Reshaping a nanobody interface against an aldolase-like domain

The target is a class II aldolase/adducin N-terminal domain-containing protein from Rhabditomorpha.

Target sequence: MEKDEGEGSGSECVIHTHSKSANFITQLIKSDTFEISHQEYIKGIYDPFSGKALKYSDTLTIPIIENMPSESQLLEPIRGVLENHPQAIAVLVRNHGLFVWGPTWESTKIMTECIDYLLELAIEMEKMSIPLVKEGGFEKEDNLSEKMRTLLFSDVASV

Starting nanobody, numbered sequentially along the chain: QVQLAESGGGLVQPGGSLRLSCSASGGFFLALSMGWYRQAPGKQRELVASIGAPPDGSTNYADSVKGRFTISRDNVEKRVYLEMNNLKPEDTAVYYCNAKRILLEYWGQGTQVTVSS

Predicted structure:
Amino acid sequence: MEKDEGEGSGSECVIHTHSKSANFITQLIKSDTFEISHQEYIKGIYDPFSGKALKYSDTLTIPIIENMPSESQLLEPIRGVLENHPQAIAVLVRNHGLFVWGPTWESTKIMTECIDYLLELAIEMEKMSIPLVKEGGFEKEDNLSEKMRTLLFSDVASV
Amino acid sequence: QVQLAESGGGLVQPGGSLRLSCSASGGFFLALSMGWYRQAPGKQRELVASIGAPPDGSTNYADSVKGRFTISRDNVEKRVYLEMNNLKPEDTAVYYCNAKRILLEYWGQGTQVTVSS
Repeated sequence: MEKDEGEGSGSECVIHTHSKSANFITQLIKSDTFEISHQEYIKGIYDPFSGKALKYSDTLTIPIIENMPSESQLLEPIRGVLENHPQAIAVLVRNHGLFVWGPTWESTKIMTECIDYLLELAIEMEKMSIPLVKEGGFEKEDNLSEKMRTLLFSDVASV
Repeated sequence: QVQLAESGGGLVQPGGSLRLSCSASGGFFLALSMGWYRQAPGKQRELVASIGAPPDGSTNYADSVKGRFTISRDNVEKRVYLEMNNLKPEDTAVYYCNAKRILLEYWGQGTQVTVSS
């Protein structure tokens, strides 16, 4: 009974940024998802299914949606991301930016910083033709063991 | 997507206790902020208690129920509870389970709680 008591609302936090990296990466990635694996900063990302941080070897997947003339027109596409991709904690908007959401301001801010770092890194990797995803990446039909590893996600350590 | 089902309502005497339960279906229960609302006949639905998604898990209570009601969640079984003690006639209402995530909101069908002599 005591462990669930406390103050504060359970409202989720959303951070929206027009970072240059978020804009540019959506021009390099032609598919409807951004994916990156085997990067240290992936460990700053929270998985809402497990409640744990992702692992270094996990693949971070961020859906990409089309931009709209006004931000109010993005509400329905973003609602669709939330409904169709319940594990997602972020969305990229082509030629626009990034939305990140999480349970607290602090965790959402950390995830935003980690994602922005990863997007900067991904841009440089793409320029040098370095694959973003390693070992049976998501752009190919992968074997079952790779899918199982990805689905298990990372250890403890929520921020 | 998320479906909520309440149970545990009923008729109870003033000063009595009830425990409401809400089961949630869906794959992202840990991302949901959960709560209980109530609506008495002719009145607007009002928040009774809420509990945030982990790891925050902060609780909030309406002034009228502080010290008497306790909200909790079982993240393994995907359930939310409302323990109601020292019930009063003015607690009589239909109690609804609620779940929220940003632009998404879900409601249960409601369970009747009647506090009467």

All structures and binding outcomes here are computed predictions, not measurements.

What happens when the binder's Ile102, in CDR3, becomes Val? The modelled interface improves, and this becomes the running best. The shorter side chain still rests against target Glu12, Leu82 and Trp101, though this model lacks the contact with Val14 and the backbone hydrogen bond to Glu12. These contacts do not explain the gain.

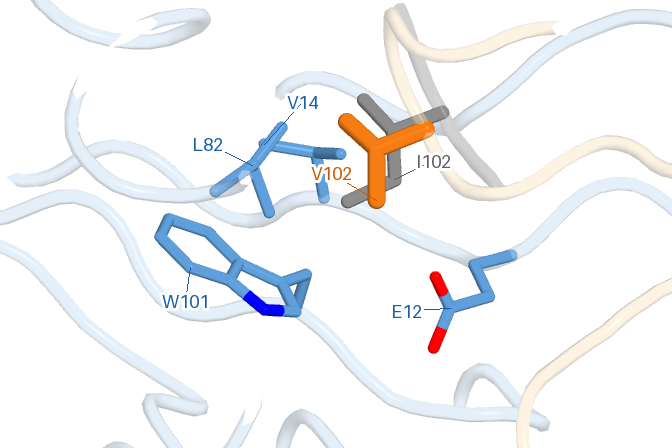
Ile102 to Val, with the old side chain in gray, the new one in orange, and target Glu12, Val14, Leu82 and Trp101 in blue. Only one of the repeated predictions is pictured each time, with dashes for its possible hydrogen bonds; a bond that most other predictions lack is treated as absent in the text.

How do Phe28 to Leu and Ser33 to Arg, both in CDR1, fare together? Computed binding goes up, and both are kept. Leu28 covers target Phe49 and Pro86, as the ring did. Where Ser33 only grazed target Gly10, the longer Arg lies against Ser9 and hydrogen bonds to Ser11. That reach may help, but the trial cannot separate the two mutations.

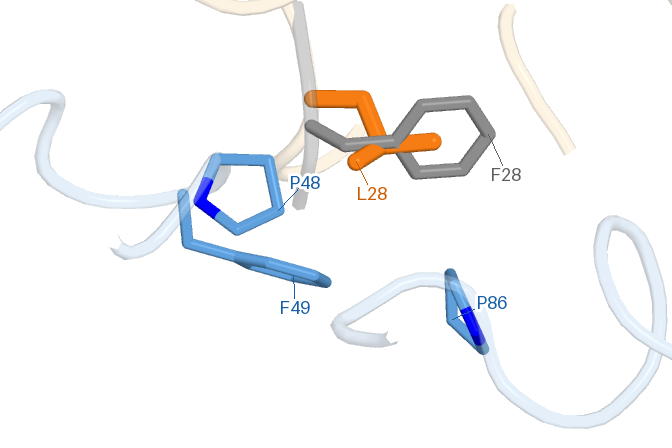
Phe28 to Leu beside target Pro48, Phe49 and Pro86.

What about Leu30 to Arg in CDR1, Ala53 to Gly in CDR2 and Glu105 to Asp in CDR3? The combination is computed to be unfavorable and is dropped. The binder shifts, moving residue 30 from target Ser50 to Phe49. Gly53 loses a faint touch on target Pro103, and residue 105 has no steady partner in either form. Some packing appears elsewhere, but Arg33 loses its hydrogen bond to target Ser11, which may be part of the cost.

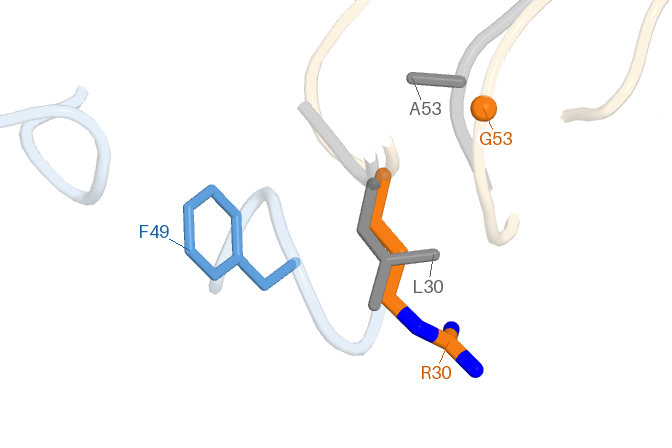
Leu30 to Arg and Ala53 to Gly with target Phe49, the old binder overlaid on the new pose.

What does Leu28 to Asp do? It is predicted to be severely damaging, so Leu stays. Leucine sits against target Phe49 and Pro86, whereas the variant cannot be placed on the target with confidence. A likely reason is that these nonpolar rings offer a carboxylate nothing in exchange for the water it must shed.

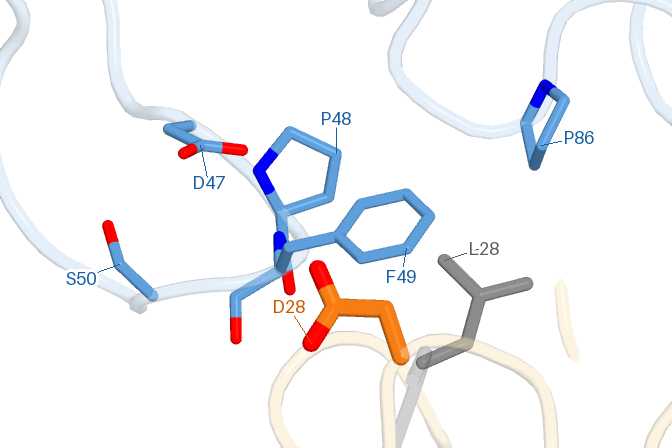
Leu28 to Asp, overlaid on the earlier pose, near target Pro48, Phe49 and Pro86.

How does the design respond to Leu30 to Arg and Ala31 to Pro in CDR1, plus Val102 to Tyr? The modelled interface improves, and all three join the running best. Residues 30 and 31 keep their respective target partners, Ser50 and Pro48. Tyr102 holds target Leu82 and Trp101, adds Val14 and Ile78, and makes a backbone hydrogen bond to Glu12, as Val also does in this comparison. Meanwhile Leu28 gains target Pro48, and Arg33 loses its bond to target Ser11. The large ring plausibly fills the hydrophobic patch better, though its share is not isolated.

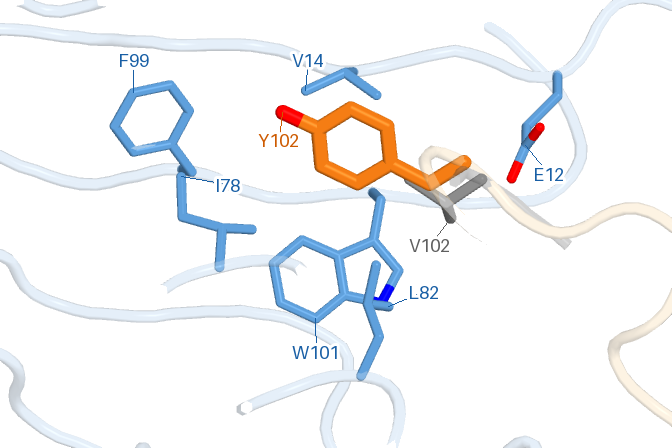
Val102 to Tyr among target Glu12, Val14, Ile78, Leu82 and Trp101.

What follows from Ala53 to Pro and Thr59 to Ile in CDR2, with Arg101 to Asn in CDR3? Computed binding goes down sharply, and none is kept. No reliable bound arrangement emerges. In the running best, Ala53 only brushes target Pro103 and Thr59 has no steady contact, while Arg101 hydrogen bonds to the target backbone at Pro86 and Ala88. Asn may be too short for those bonds, although proline could also distort CDR2.

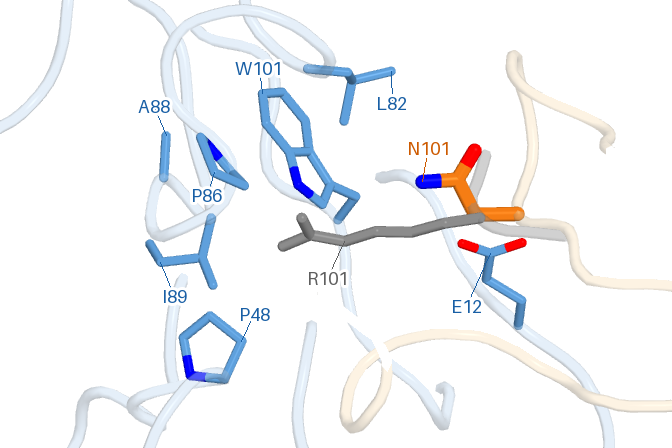
Arg101 to Asn, overlaid on the earlier pose, near target Leu82, Pro86 and Ala88.

What if Leu28 returns to Phe, alongside Tyr102 to Phe and Leu103 to Met in CDR3? The modelled interface deteriorates greatly, leaving the running best unchanged. In a shifted pose, Phe28 loses target Pro48 and Gln87, Phe102 loses target Trp101, and Met103 loses target Leu82. New contacts with target Phe49 and Gly51 evidently do not compensate. Each swap looks mild, yet together they seem to loosen the fit.

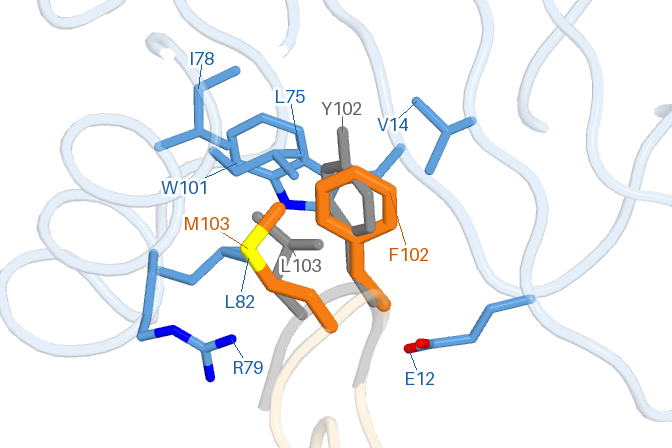
Tyr102 to Phe and Leu103 to Met with target Val14, Leu75, Ile78, Arg79, Leu82 and Trp101.

Where does Ser58 to Gln in CDR2, paired with Tyr102 to Met, lead? The pair is computed to be strongly unfavorable and is discarded. Residue 58 trades a hydrogen bond to the backbone of target Gly10 for contact with Ser9. Met102 gives up target Ile78 and the backbone bond to Glu12, and as the binder moves, Leu103 comes off target Leu82. A flexible chain may brace CDR3 less well than a ring, but either mutation could be responsible.

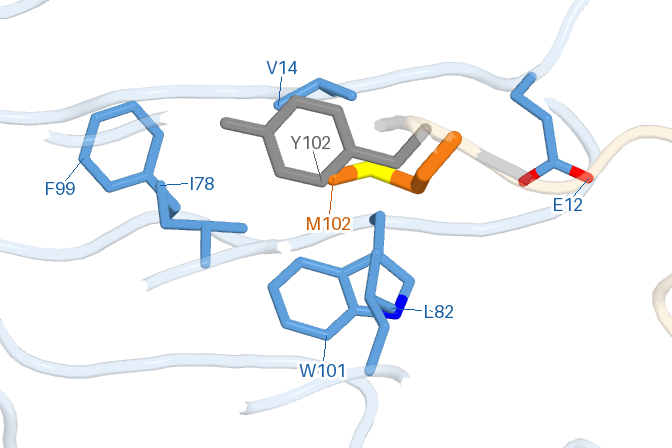
Tyr102 to Met among target Glu12, Val14, Ile78, Leu82 and Trp101.

What is the effect of Gly52 to Ile in CDR2? Computed binding goes down, and the mutation is not adopted. Glycine has no steady contact, and Ile only skims target Pro103 and Thr104. The binder repositions, bringing Leu32 onto target Trp101 and Gly102 and Arg30 onto target Phe49, while Leu28 and Pro31 leave target Pro48. In this setting the exchange appears to be a poor one.

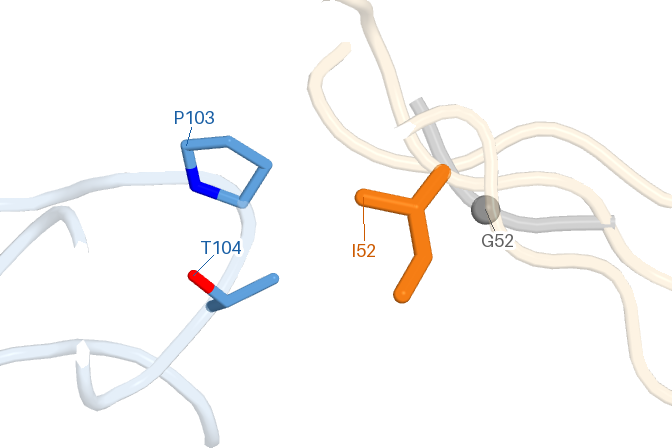
Gly52 to Ile beside target Pro103 and Thr104.

And Gly52 to Ile together with Arg30 to Leu and, in CDR2, Pro54 to Tyr? This set is predicted to be advantageous and becomes the running best. Pro54 offered a backbone hydrogen bond to target Tyr46, whereas Tyr54 spreads over target Tyr46, Pro48, Pro103 and Met111. In the shifted pose, Ile52 meets target Pro103, and residue 30 moves from target Ser50 to Pro48, Phe49, Pro86 and Gln87, a largely nonpolar surface suited to leucine.

Leu32 also settles onto target Pro48, Trp101 and Gly102. Leu28 and Pro31 again leave target Pro48, and Leu28 parts from target Phe49, but other side chains now cover that ground. Ile52 was unfavorable alone, so its companions either outweigh it or change how it fits.

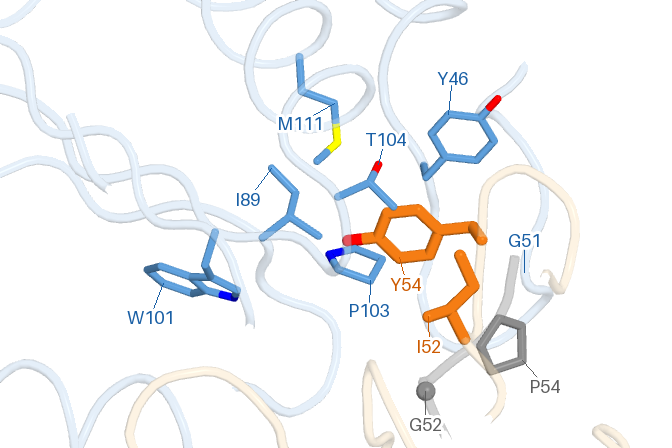
Pro54 to Tyr and Gly52 to Ile with target Tyr46, Pro103, Thr104 and Met111.

How does Tyr54 to Ile compare? The modelled interface deteriorates markedly, so Tyr is retained. Ile keeps target Tyr46 and Pro103 and picks up Gly51, but misses Pro48 and Met111. The binder's Leu30 also loses target Pro48, Phe49 and Pro86. Hydrophobic character alone seems insufficient here without the reach and flat face of the ring.

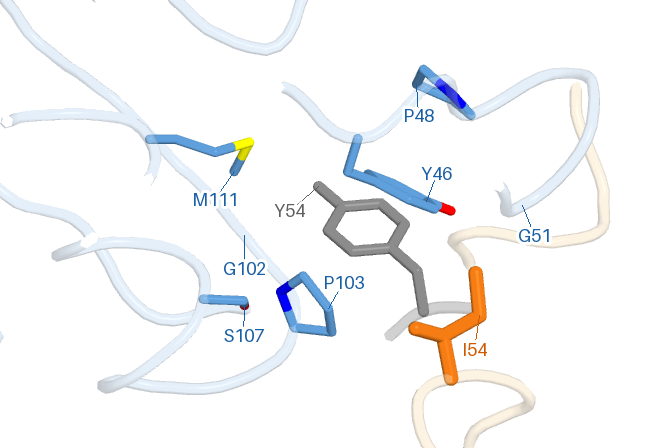
Tyr54 to Ile among target Tyr46, Pro48, Gly51, Pro103 and Met111.

What comes of Leu104 to Pro in CDR3? It is predicted to be highly damaging and is not carried forward. Leucine lies along a target helix at Arg79, Leu82 and Glu83, of which proline reaches only Leu82. Proline is shorter and restricts the backbone, and either property could account for the loss.

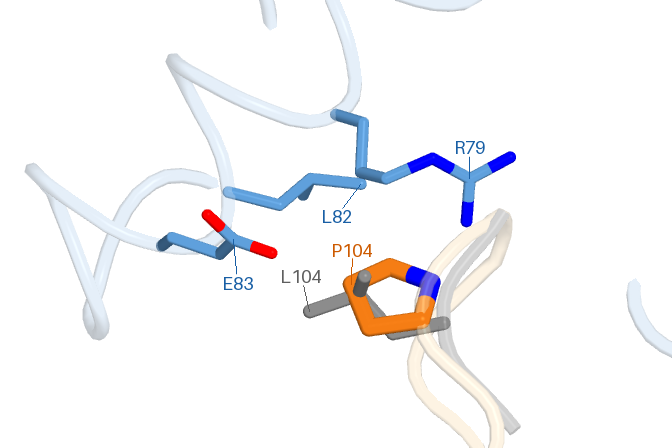
Leu104 to Pro beside target Arg79, Leu82 and Glu83.

What about Leu32 to Thr in CDR1 with Leu103 to Asn? Computed binding goes down steeply, and both leucines stay. Thr32 forms a hydrogen bond to target Glu12 but lets go of Pro48, Trp101 and Gly102. Asn103 still touches target Arg79, but loses the backbone bond to it and the packing against Leu75, Ile78 and Leu82. Arg101 also loses bonds to the target backbone at Leu82 and His85. The new polar contact apparently cannot repay so much lost burial.

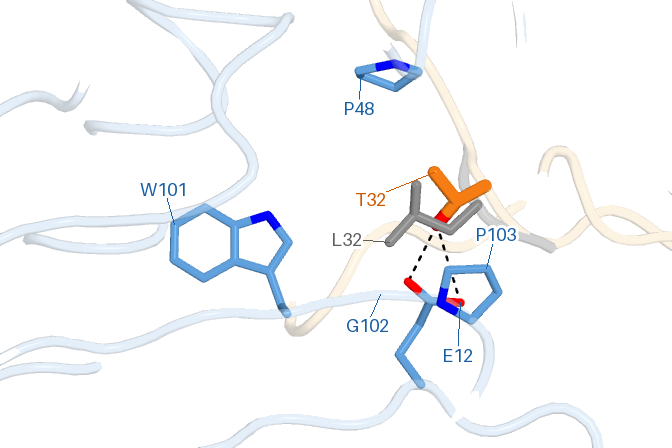
Leu32 to Thr with target Glu12, Pro48, Trp101, Gly102 and Pro103.

How do Leu30 to Arg, Leu32 to Ile and Tyr102 to Lys work out? They are computed to be very unfavorable, and the running best stands. With no trustworthy model of the complex, only the old contacts offer clues: both leucines lean on target Pro48, and Tyr102 sits among target Val14, Ile78, Leu82 and Trp101. Arg30 has appeared in a running best before, so a charged lysine in that hydrophobic patch is a stronger suspect, though the branching of Ile32 may matter too.

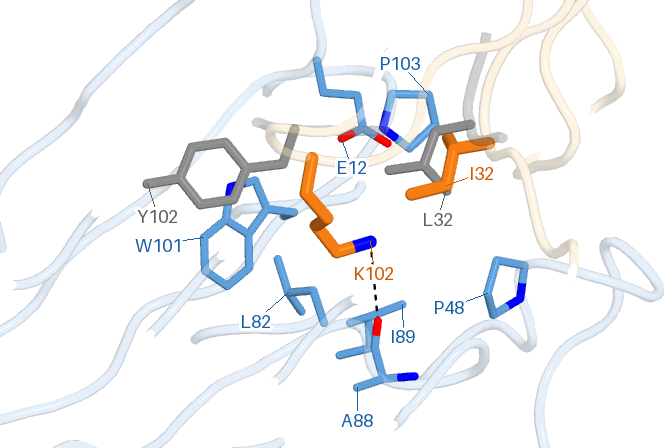
Tyr102 to Lys and Leu32 to Ile with target Glu12, Pro48, Leu82 and Trp101.

What happens with Leu28 to Glu, Ile52 to Trp and Leu104 to Tyr? Computed binding goes down by a wide margin, and all three are set aside. The old side chains touch the target at Pro86, Pro103 and the helix around Leu82, respectively, while the variant finds no convincing placement. Glu28 echoes the earlier Asp, and the larger rings may crowd their sites, but the causes cannot be separated.

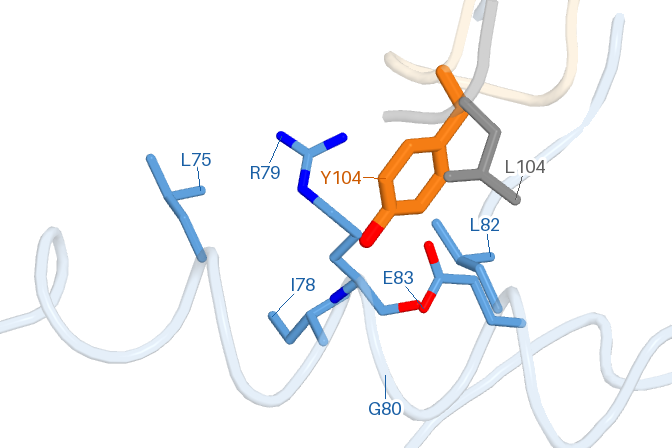
Leu104 to Tyr, overlaid on the earlier pose, near target Arg79, Leu82 and Glu83.

What does Leu103 to Arg do on its own? The modelled interface deteriorates badly, and Leu remains. Leucine nestles among target Leu75, Ile78, Arg79 and Leu82, with a backbone hydrogen bond to Arg79. Arginine makes only glancing contact with target Glu5, Glu12 and Leu75, and the binder's Leu30 loses much of its packing. Nearby acidic residues seem no substitute for a nonpolar fit against the helix.

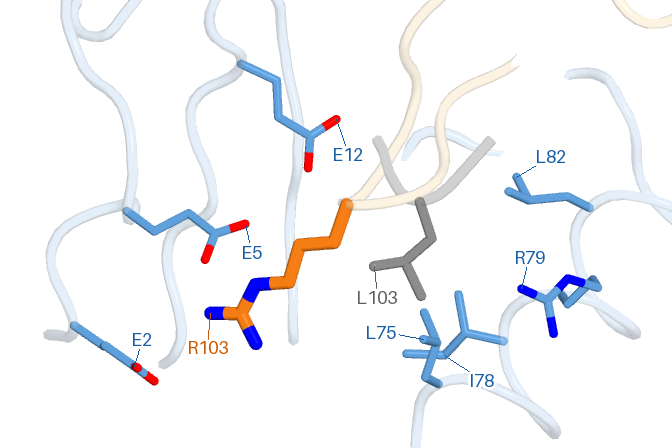
Leu103 to Arg with target Glu5, Glu12, Leu75, Ile78, Arg79 and Leu82.

The best design overall carries Phe28 to Leu, Ala31 to Pro, Ser33 to Arg, Gly52 to Ile, Pro54 to Tyr and Ile102 to Tyr. Its predicted binding is far better than that of the starting nanobody, and its interface is modelled with confidence.

Final sequence: QVQLAESGGGLVQPGGSLRLSCSASGGLFLPLRMGWYRQAPGKQRELVASIIAYPDGSTNYADSVKGRFTISRDNVEKRVYLEMNNLKPEDTAVYYCNAKRYLLEYWGQGTQVTVSS

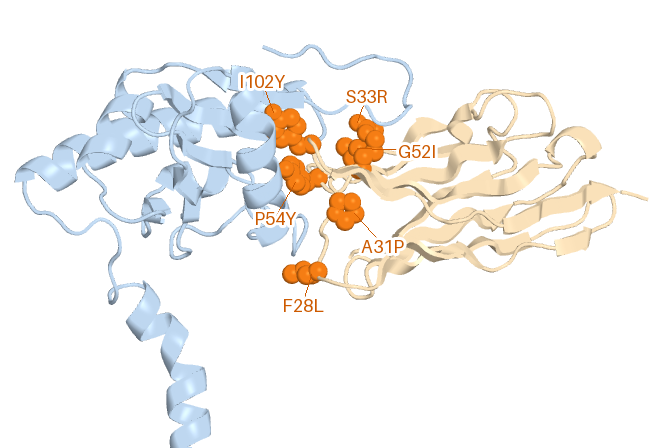
The final complex, with the target in pale blue, the binder in pale orange and the side chains that differ from the start as orange spheres.

The predictions favor a binder whose CDR3 covers the target's hydrophobic surface: Tyr102 against target Val14, Ile78, Leu82 and Trp101, with Leu103 and Leu104 along the helix. Around target Pro48 and Pro103, they favor a broad aromatic ring at binder position 54, accompanied by nonpolar Leu30, Leu32 and, in that company, Ile52, while Leu28 rests on target Pro86. Long hydrogen bond donors complete the best model, with Arg101 reaching the target backbone around Pro86 and Arg33 reaching it at Gly10, Ser11 and Pro103.

On the binder, the predictions disfavor Asp at 28, Ile at 54, Arg at 103, Pro at 104, and Ile52 introduced alone. Less directly, the combined trials argue against shortening Arg101, making Leu32 or Leu103 polar, or replacing Tyr102 with Phe, Met or Lys.